The target is an immunity protein 63 domain-containing protein from Xanthomonadaceae.

Target sequence: MCDKLGHEWPLYAVPRHDGSPHVEVSGDQLSYVVTERGSEFERRTTTSQDDLLYWLTSDMVFSLAGHYELNHREAGRDFRRIMFARELELMGRINPAWRERKEAEILDILARHPYRDENEA

Starting nanobody, numbered sequentially along the chain: QVQLVESGGGLVQAGGTLKLSCAASGSTYSIKVMAWYRQAPGKQRELVASIAASGGTNYADSVKGRFTISKDNAENTLYLRMNSLKPEDTAVYYCKALLARGGLLRWYWGQGTQVTVSS

Backbone model:
């Protein structure tokens, strides 16, 4: 899966307490868990392996898109334009259904927080 | 909200080593990408190195092999180890972080730390 992105994907079975996600399994329940400084920050639980893999992949893709934007900045344009486009491209390489899922999430974000060009710092 | 505070700058002779730190404080966003920038007098701010939460790094060509970016995720602290320093590395070094929460994306800048490399 992550080999399609040319990067190693670390999967953690124990907390690292640094904002990285880890996985917990209890019976048929799979949990995506984020801890930071010894405290649990986020937990999402599912019985679907596809959901868990989507969440883990989304976290990695988000970070890769941020790196991409840092190296491909466009002055005068909302930086999220480059980031969101890159997220969709990367998700599409991995799983077309995940691209569609990510696109719906991005459209929801933009409905609440529309692009604002000329906010380049 | 979030503050980035750089430290570890100073005066060093050419060939020397410095380690810069960037401590992130505040609480409302997860940090996903961090970077070091620098600005020499009379020049534009330039990207020096970046690191993603996934561990991926990138370096400017002028510093490859000499500088190392790393992050202590438990401490939310970004480091830049600078070896084999040259006078052209003289600049104010800035930390930059991407925070994301609930669809809100924001880049934050630190206030900078001066690095001066004498010949």
């Amino acid at each position: 899966m992550c080999d399609k992105l040319g990067h190693e994907w670390p999967l953690y079975a124990v907390p690292r307490h640094d904002g990285s996600p880890h996985v917990e399994v209890s019976g048929d329940q799979l949990s995506y868990v984020v801890t930071e400084r010894g405290s649990e920050f986020e937990r999402r639980t599912t019985t679907s392996q596809d959901d868990l893999l989507y969440w883990l992949t989304s976290d990695m893709v988000f970070s890769l898109a941020g790196h991409y934007e840092l190296n491909h900045r466009e002055a005068g344009r909302d930086f999220r334009r480059i980031m969101f486009a890159r997220e969709l491209e990367l998700m599409g390489r991995i799983n077309p259904a995940w691209r569609e899922r990510k696109e719906a999430e991005i459209l929801d974000i933009l409905a609440r927080h529309p692009y604002r060009d000329e906010n380049e710092a | 909200q979030v503050q980035l505070v750089e430290s570890g700058g100073g005066l060093v002779q050419a060939g020397g080593t410095l380690k810069l730190s960037c401590a992130a404080s505040g609480s409302t966003y997860s940090i996903k990408v961090m970077a070091w920038y620098r600005q020499a007098p009379g020049k534009q701010r330039e990207l020096v190195a970046s690191i993603a939460a996934s561990g991926g790094t990138n370096y400017a060509d002028s510093v490859k092999g000499r500088f190392t970016i790393s992050k202590d995720n438990a401490e939310n602290t970004l480091y830049l180890r600078m070896n084999s320093l040259k006078p052209e590395d003289t600049a104010v070094y800035y930390c930059k972080a991407l925070l994301a929460r609930g669809g809100l994306l924001r880049w934050y800048w630190g206030q900078g730390t001066q690095v001066t490399v004498s010949s």

All structures and binding outcomes described here come from computation rather than measurement.

## Position 98

What happens when L98V shortens a side chain in the binder's CDR3? Predicted binding is weaker. Neither the starting design nor the mutant can be placed reliably on the target, so contacts cannot tell us why. Leucine stays.

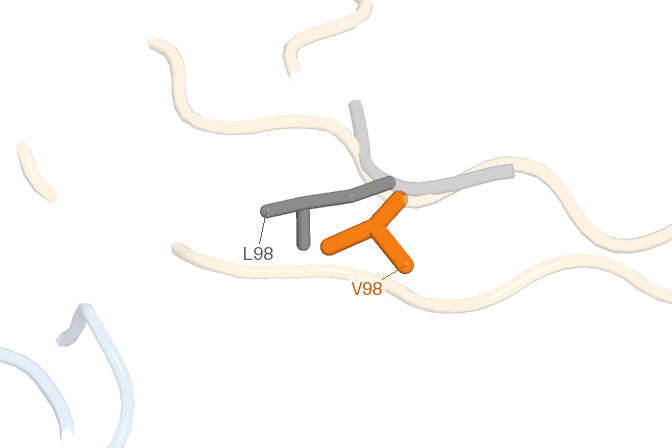
L98V, with the old binder laid onto the new pose and no target residue near enough to draw; close-ups show old side chains in gray, new ones in orange and target residues in blue. Dashes in these pictures mark polar contacts in a single prediction; only those that persist from model to model count as bonds in the text.

## Position 101

And if R101L trades a positive charge in CDR3 for a hydrophobic group? The modelled interface is essentially unchanged. The starting pose is uncertain, and the new leucine finds no consistent partner on the target. The mutation is not kept.

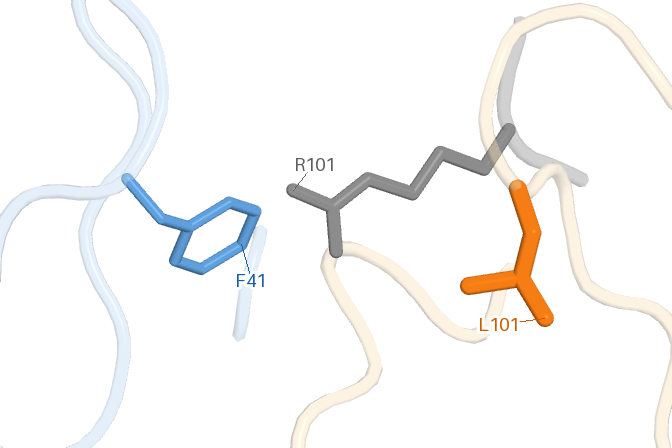
R101L, shown with target F41.

## Position 35

How does the design respond to A35I, which adds branched bulk in CDR1? The modelled interaction gets weaker. With the binder's placement uncertain both before and after, no particular contact can be blamed, and alanine remains.

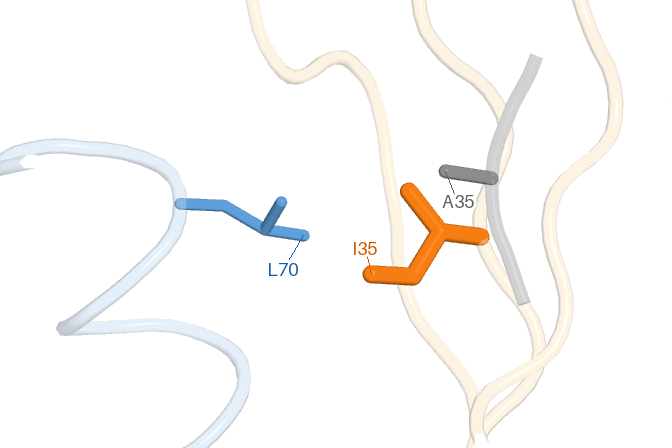
A35I, shown with target L70.

## Position 100

What does a hydroxyl group do when A100S adds it to CDR3? Predicted binding stays about the same. The serine lies against target F62, but the alanine version offers no dependable pose for comparison. We continue from the starting sequence.

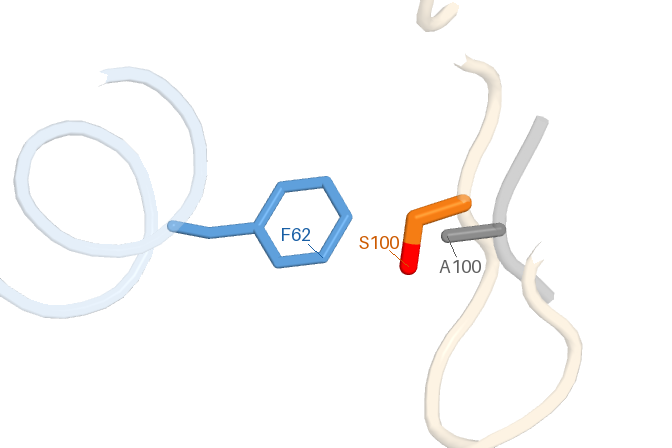
A100S, shown with target F62.

## Position 105

Suppose L105M puts an unbranched side chain into CDR3: what follows? The modelled interface improves. Where the starting design had no settled placement, the methionine now nestles among target F62, F79, R80 and F84. Three phenylalanines make this a strongly hydrophobic patch, and a flexible nonpolar chain plausibly adapts to it better than forked leucine. This mutant becomes the working design.

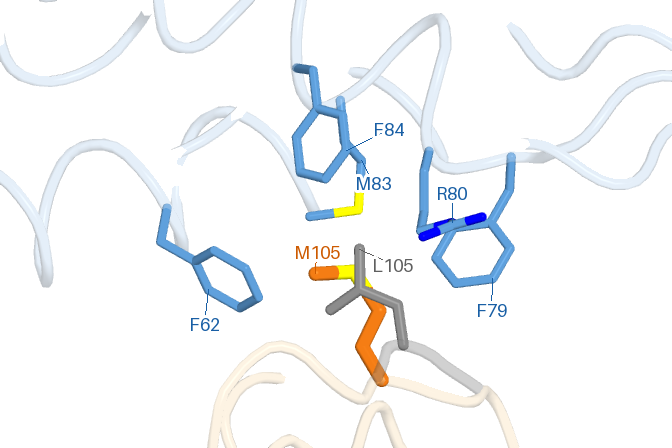
L105M, shown with target F62, F79, R80, M83 and F84.

## Position 50

What comes of S50Q, which lengthens a polar side chain in CDR2? Predicted binding is much weaker. The serine donates or accepts a hydrogen bond with target H67, whereas the glutamine mutant cannot be positioned with any certainty. Glutamine can form hydrogen bonds too, so its extra length is the likelier difficulty. Serine is retained.

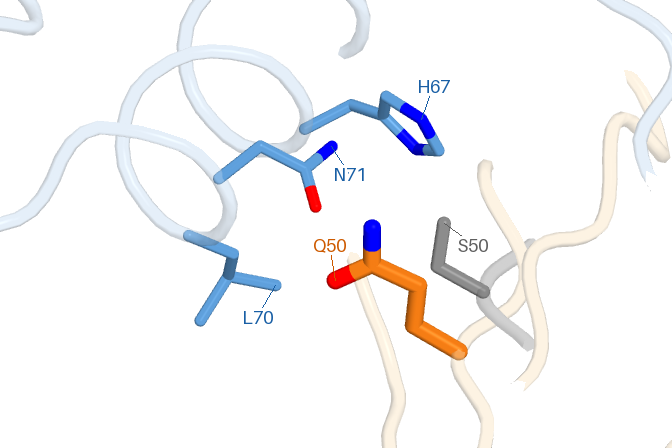
S50Q, shown with target H67, L70 and N71.

## Position 32

How does K32H, lysine to histidine in CDR1, play out? The modelled interaction gets weaker. The lysine forms a salt bridge with target D59 while resting against target F62. Histidine keeps the F62 contact and makes a hydrogen bond to target S63, but the salt bridge is gone. Shorter and mostly uncharged, it seems a poor partner for the aspartate, and the working design keeps lysine.

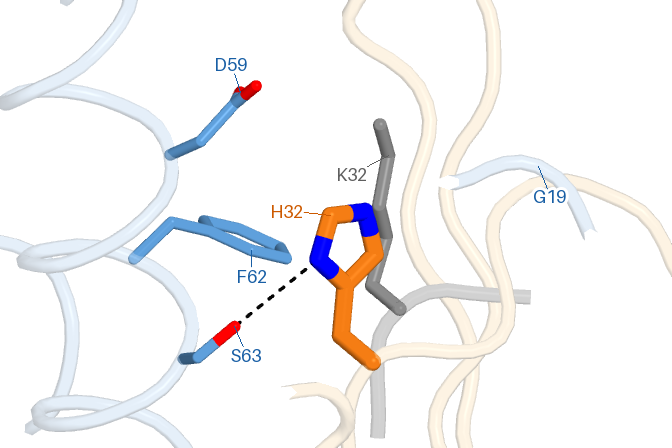
K32H, shown with target D59, F62 and S63.

## Position 52

What if A52R places a long, charged side chain in CDR2? The modelled interface deteriorates. Alanine sits against target S63 and H67, and arginine touches both as well as target L64. Elsewhere, binder W107 gains contact with target G66, while binder L98 loses target F79. The bulk may shift the binder without winning a charge partner in return, so alanine stays.

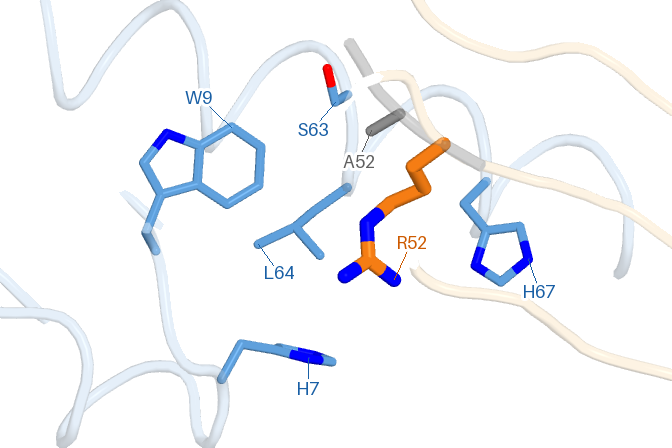
A52R, shown with target S63, L64 and H67.

## Position 35 again

What does A35R, an arginine in CDR1, bring? The modelled interaction gets far weaker. Alanine only grazes target L70, and with arginine the binder no longer settles into a reliable pose. A large charged group is probably hard to accommodate beside that leucine. The mutation is discarded.

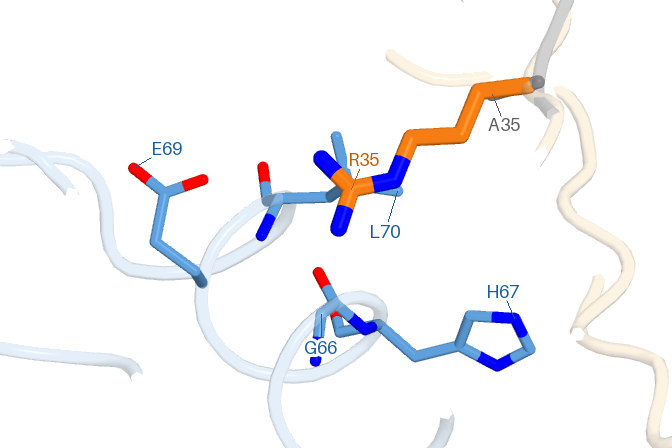
A35R, with the mutant laid onto the earlier design's pose, shown with target G66, H67, E69 and L70.

## Position 57

What is the effect of removing one methyl group from CDR2 with T57S? Predicted binding is stronger. Threonine and serine both merely brush target H67, so the local contact does not explain it. The differences appear nearby: binder K32 now touches target S63, and binder A53 and S54 gain hydrogen bonds to that same residue through backbone atoms. Perhaps the smaller side chain lets CDR2 sit closer to the target helix. T57S joins L105M in the working design.

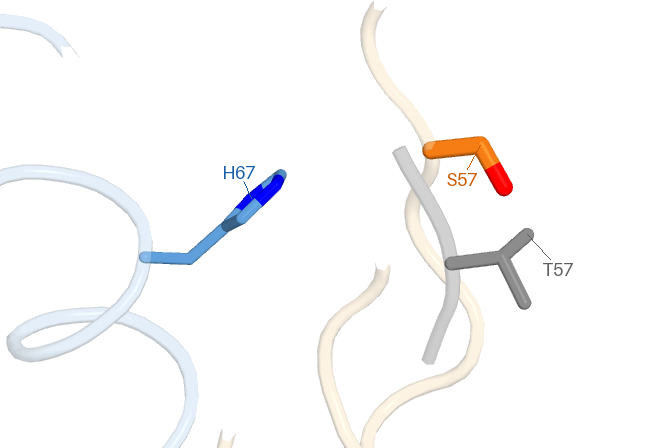
T57S, shown with target H67.

## Position 107

Where does W107L, replacing an aromatic side chain in CDR3, leave us? The modelled interface deteriorates sharply. Tryptophan lies against both target L70 and F79, and the leucine mutant has no trustworthy placement. Both side chains are hydrophobic, which suggests that the broad, flat ring is what spans those two target residues. Tryptophan stays.

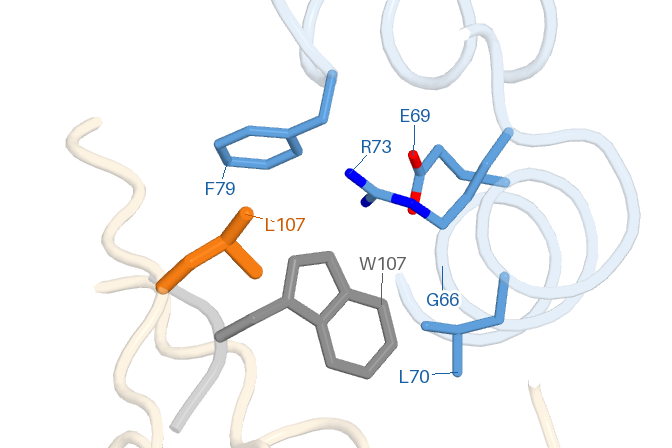
W107L, shown with target G66, E69, L70, R73 and F79.

## Position 105 again

What happens when M105P introduces proline into CDR3? Predicted binding is much stronger. Proline touches the same target residues that methionine does in the working design: F62, F79, R80, M83 and F84. The new contacts are in CDR1, where binder Y29 meets target E36, adding a backbone hydrogen bond, and binder V33 meets target S63.

Why might the same neighbours give a different result? Proline is nonpolar enough for this patch, and its ring restricts the backbone, so it may hold CDR3 in a shape that seats the whole binder better. The working design now carries P105 and S57.

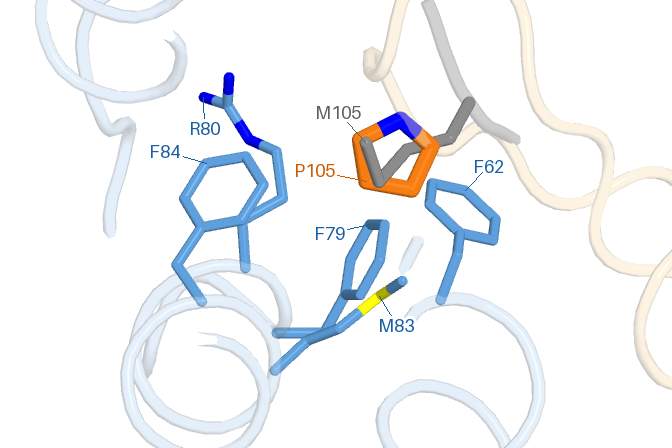
M105P, shown with target F62, F79, R80, M83 and F84.

## Position 50 again

How does a negative charge in CDR2 fare with S50D? The modelled interaction gets weaker. Serine now forms hydrogen bonds with both target H67 and N71. Aspartate keeps only the H67 bond, while pressing against H67 and target L70.

The surroundings rearrange as well. Binder N58 gains a hydrogen bond to target H67, binder W107 gains one to target E69, and binder K96 reaches target L70. However, binder K32 and A53 lose their backbone hydrogen bonds with target S63, and N58 no longer rests on target N71. A carboxylate beside a leucine may be too costly for the gains to repay, and serine remains.

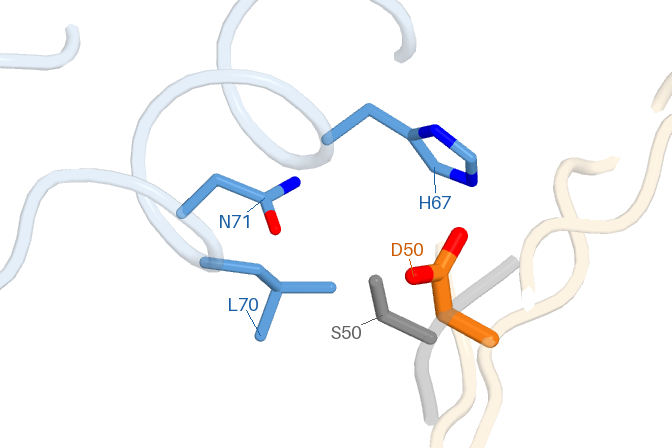
S50D, shown with target H67, L70 and N71.

## Position 96

What does K96Y, lysine to tyrosine in CDR3, produce? Predicted binding is weaker. The lysine sits near target R73, a potentially repulsive pairing of positive charges. Tyrosine removes that pairing and leans on target L70, while binder L98 regains target F79. Yet binder K32 and A53 lose their backbone hydrogen bonds with target S63, and binder V33 loses touch with it too. The ring may relieve one spot by displacing the binder from another, so lysine is kept.

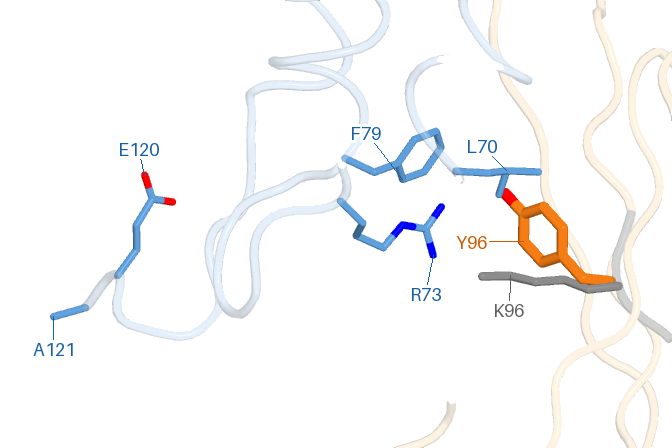
K96Y, shown with target L70, R73 and F79.

## Position 54

What if S54G removes a CDR2 side chain altogether? The modelled interface holds about level. Serine touches target L64, whereas glycine makes no lasting contact, and the backbone hydrogen bonds from binder K32 and A53 to target S63 disappear. The contacts do not explain the even outcome, which warns us that losing those bonds need not be decisive by itself. The working design is left as it is.

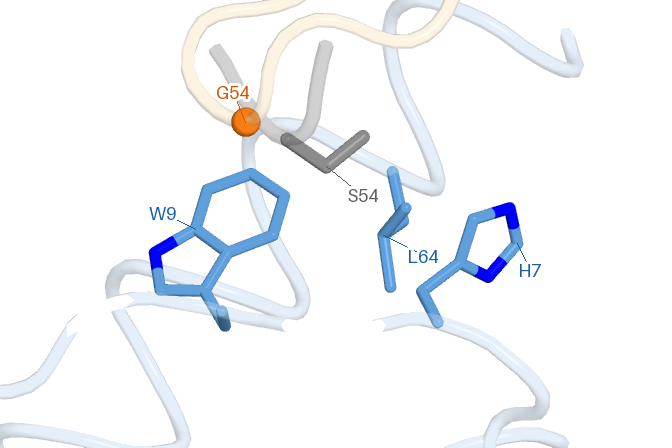
S54G, shown with target L64.

## Leucine at position 50

What results when S50L makes this CDR2 position hydrophobic? The modelled interaction gets much weaker. Leucine's side chain cannot make serine's hydrogen bonds to target H67 and N71, and the binder's placement becomes uncertain. Taken with glutamine and aspartate, this points to a site that suits a small, neutral hydroxyl. Serine stays.

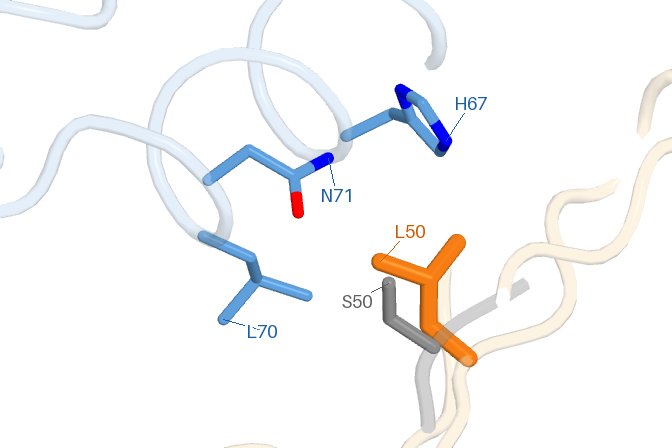
S50L, shown with target H67, L70 and N71.

## Leucine at position 35

And what of A35L in CDR1? Predicted binding is far weaker. Leucine makes fuller contact with target L70 than alanine's glancing touch, but binder K32 pulls away from target S63, binder V33 from target G66, and binder Y37 from L70 itself. Isoleucine, arginine and leucine all do worse than alanine, suggesting that bulk here props the two proteins apart. Alanine is retained.

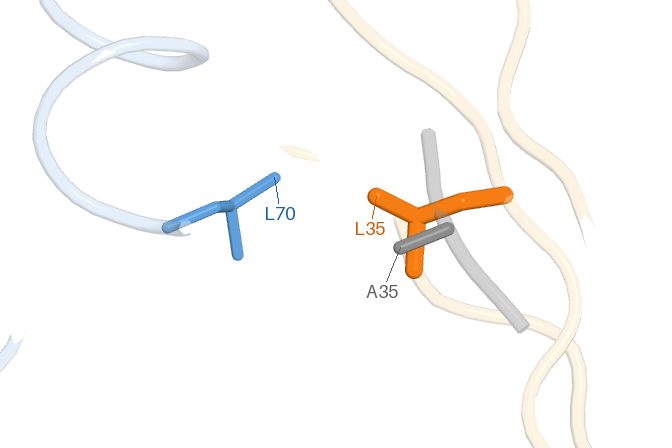
A35L, shown with target L70.

## The resulting design

The best design overall carries T57S and L105P, the latter reached by way of methionine. Its predicted binding is much stronger than at the start, and its interface is modelled with confidence.

Final sequence: QVQLVESGGGLVQAGGTLKLSCAASGSTYSIKVMAWYRQAPGKQRELVASIAASGGSNYADSVKGRFTISKDNAENTLYLRMNSLKPEDTAVYYCKALLARGGLPRWYWGQGTQVTVSS

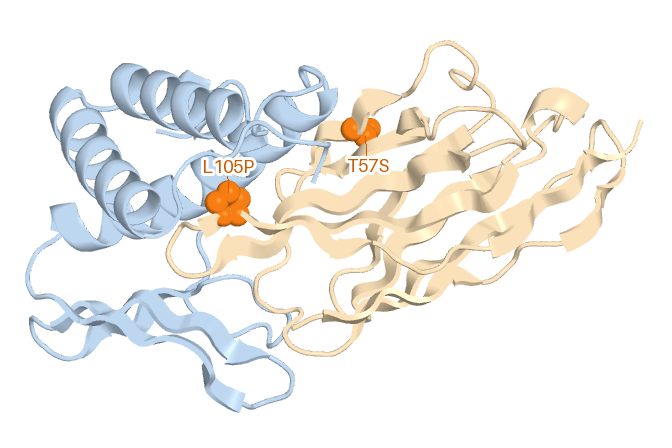
The final complex, with the target in pale blue, the binder in pale orange and the side chains that differ from the start as orange spheres.

## What the target asks of a binder

The predictions favor nonpolar coverage of the target's helical patch formed by F62, F79, R80, M83 and F84. Proline at binder position 105 serves it best of the residues tried, with methionine ahead of leucine. Beside it, they favor the broad ring of binder W107 across target L70 and F79, and leucine over valine at binder position 98, which in the final model touches target F62, G66 and M83.

Along the target helix from D59 to N71, the predictions favor specific polar partners and a close fit. Binder position 32 suits a long, positive side chain that reaches target D59, and position 50 a serine that bonds with target H67 and N71. Small residues are preferred at binder positions 35, 52 and 57. Binder T28, Y29 and N76 also form modelled hydrogen bonds with target E36, although no mutant tests their importance.

The changes to avoid, by these predictions, are added bulk at binder positions 35, 50 and 52, loss of the charge at 32 and loss of the ring at 107. Tyrosine at binder position 96 is also disfavored, even though it removes a like-charge pairing. A new local contact is worth having only if the rest of the modelled interface stays well seated.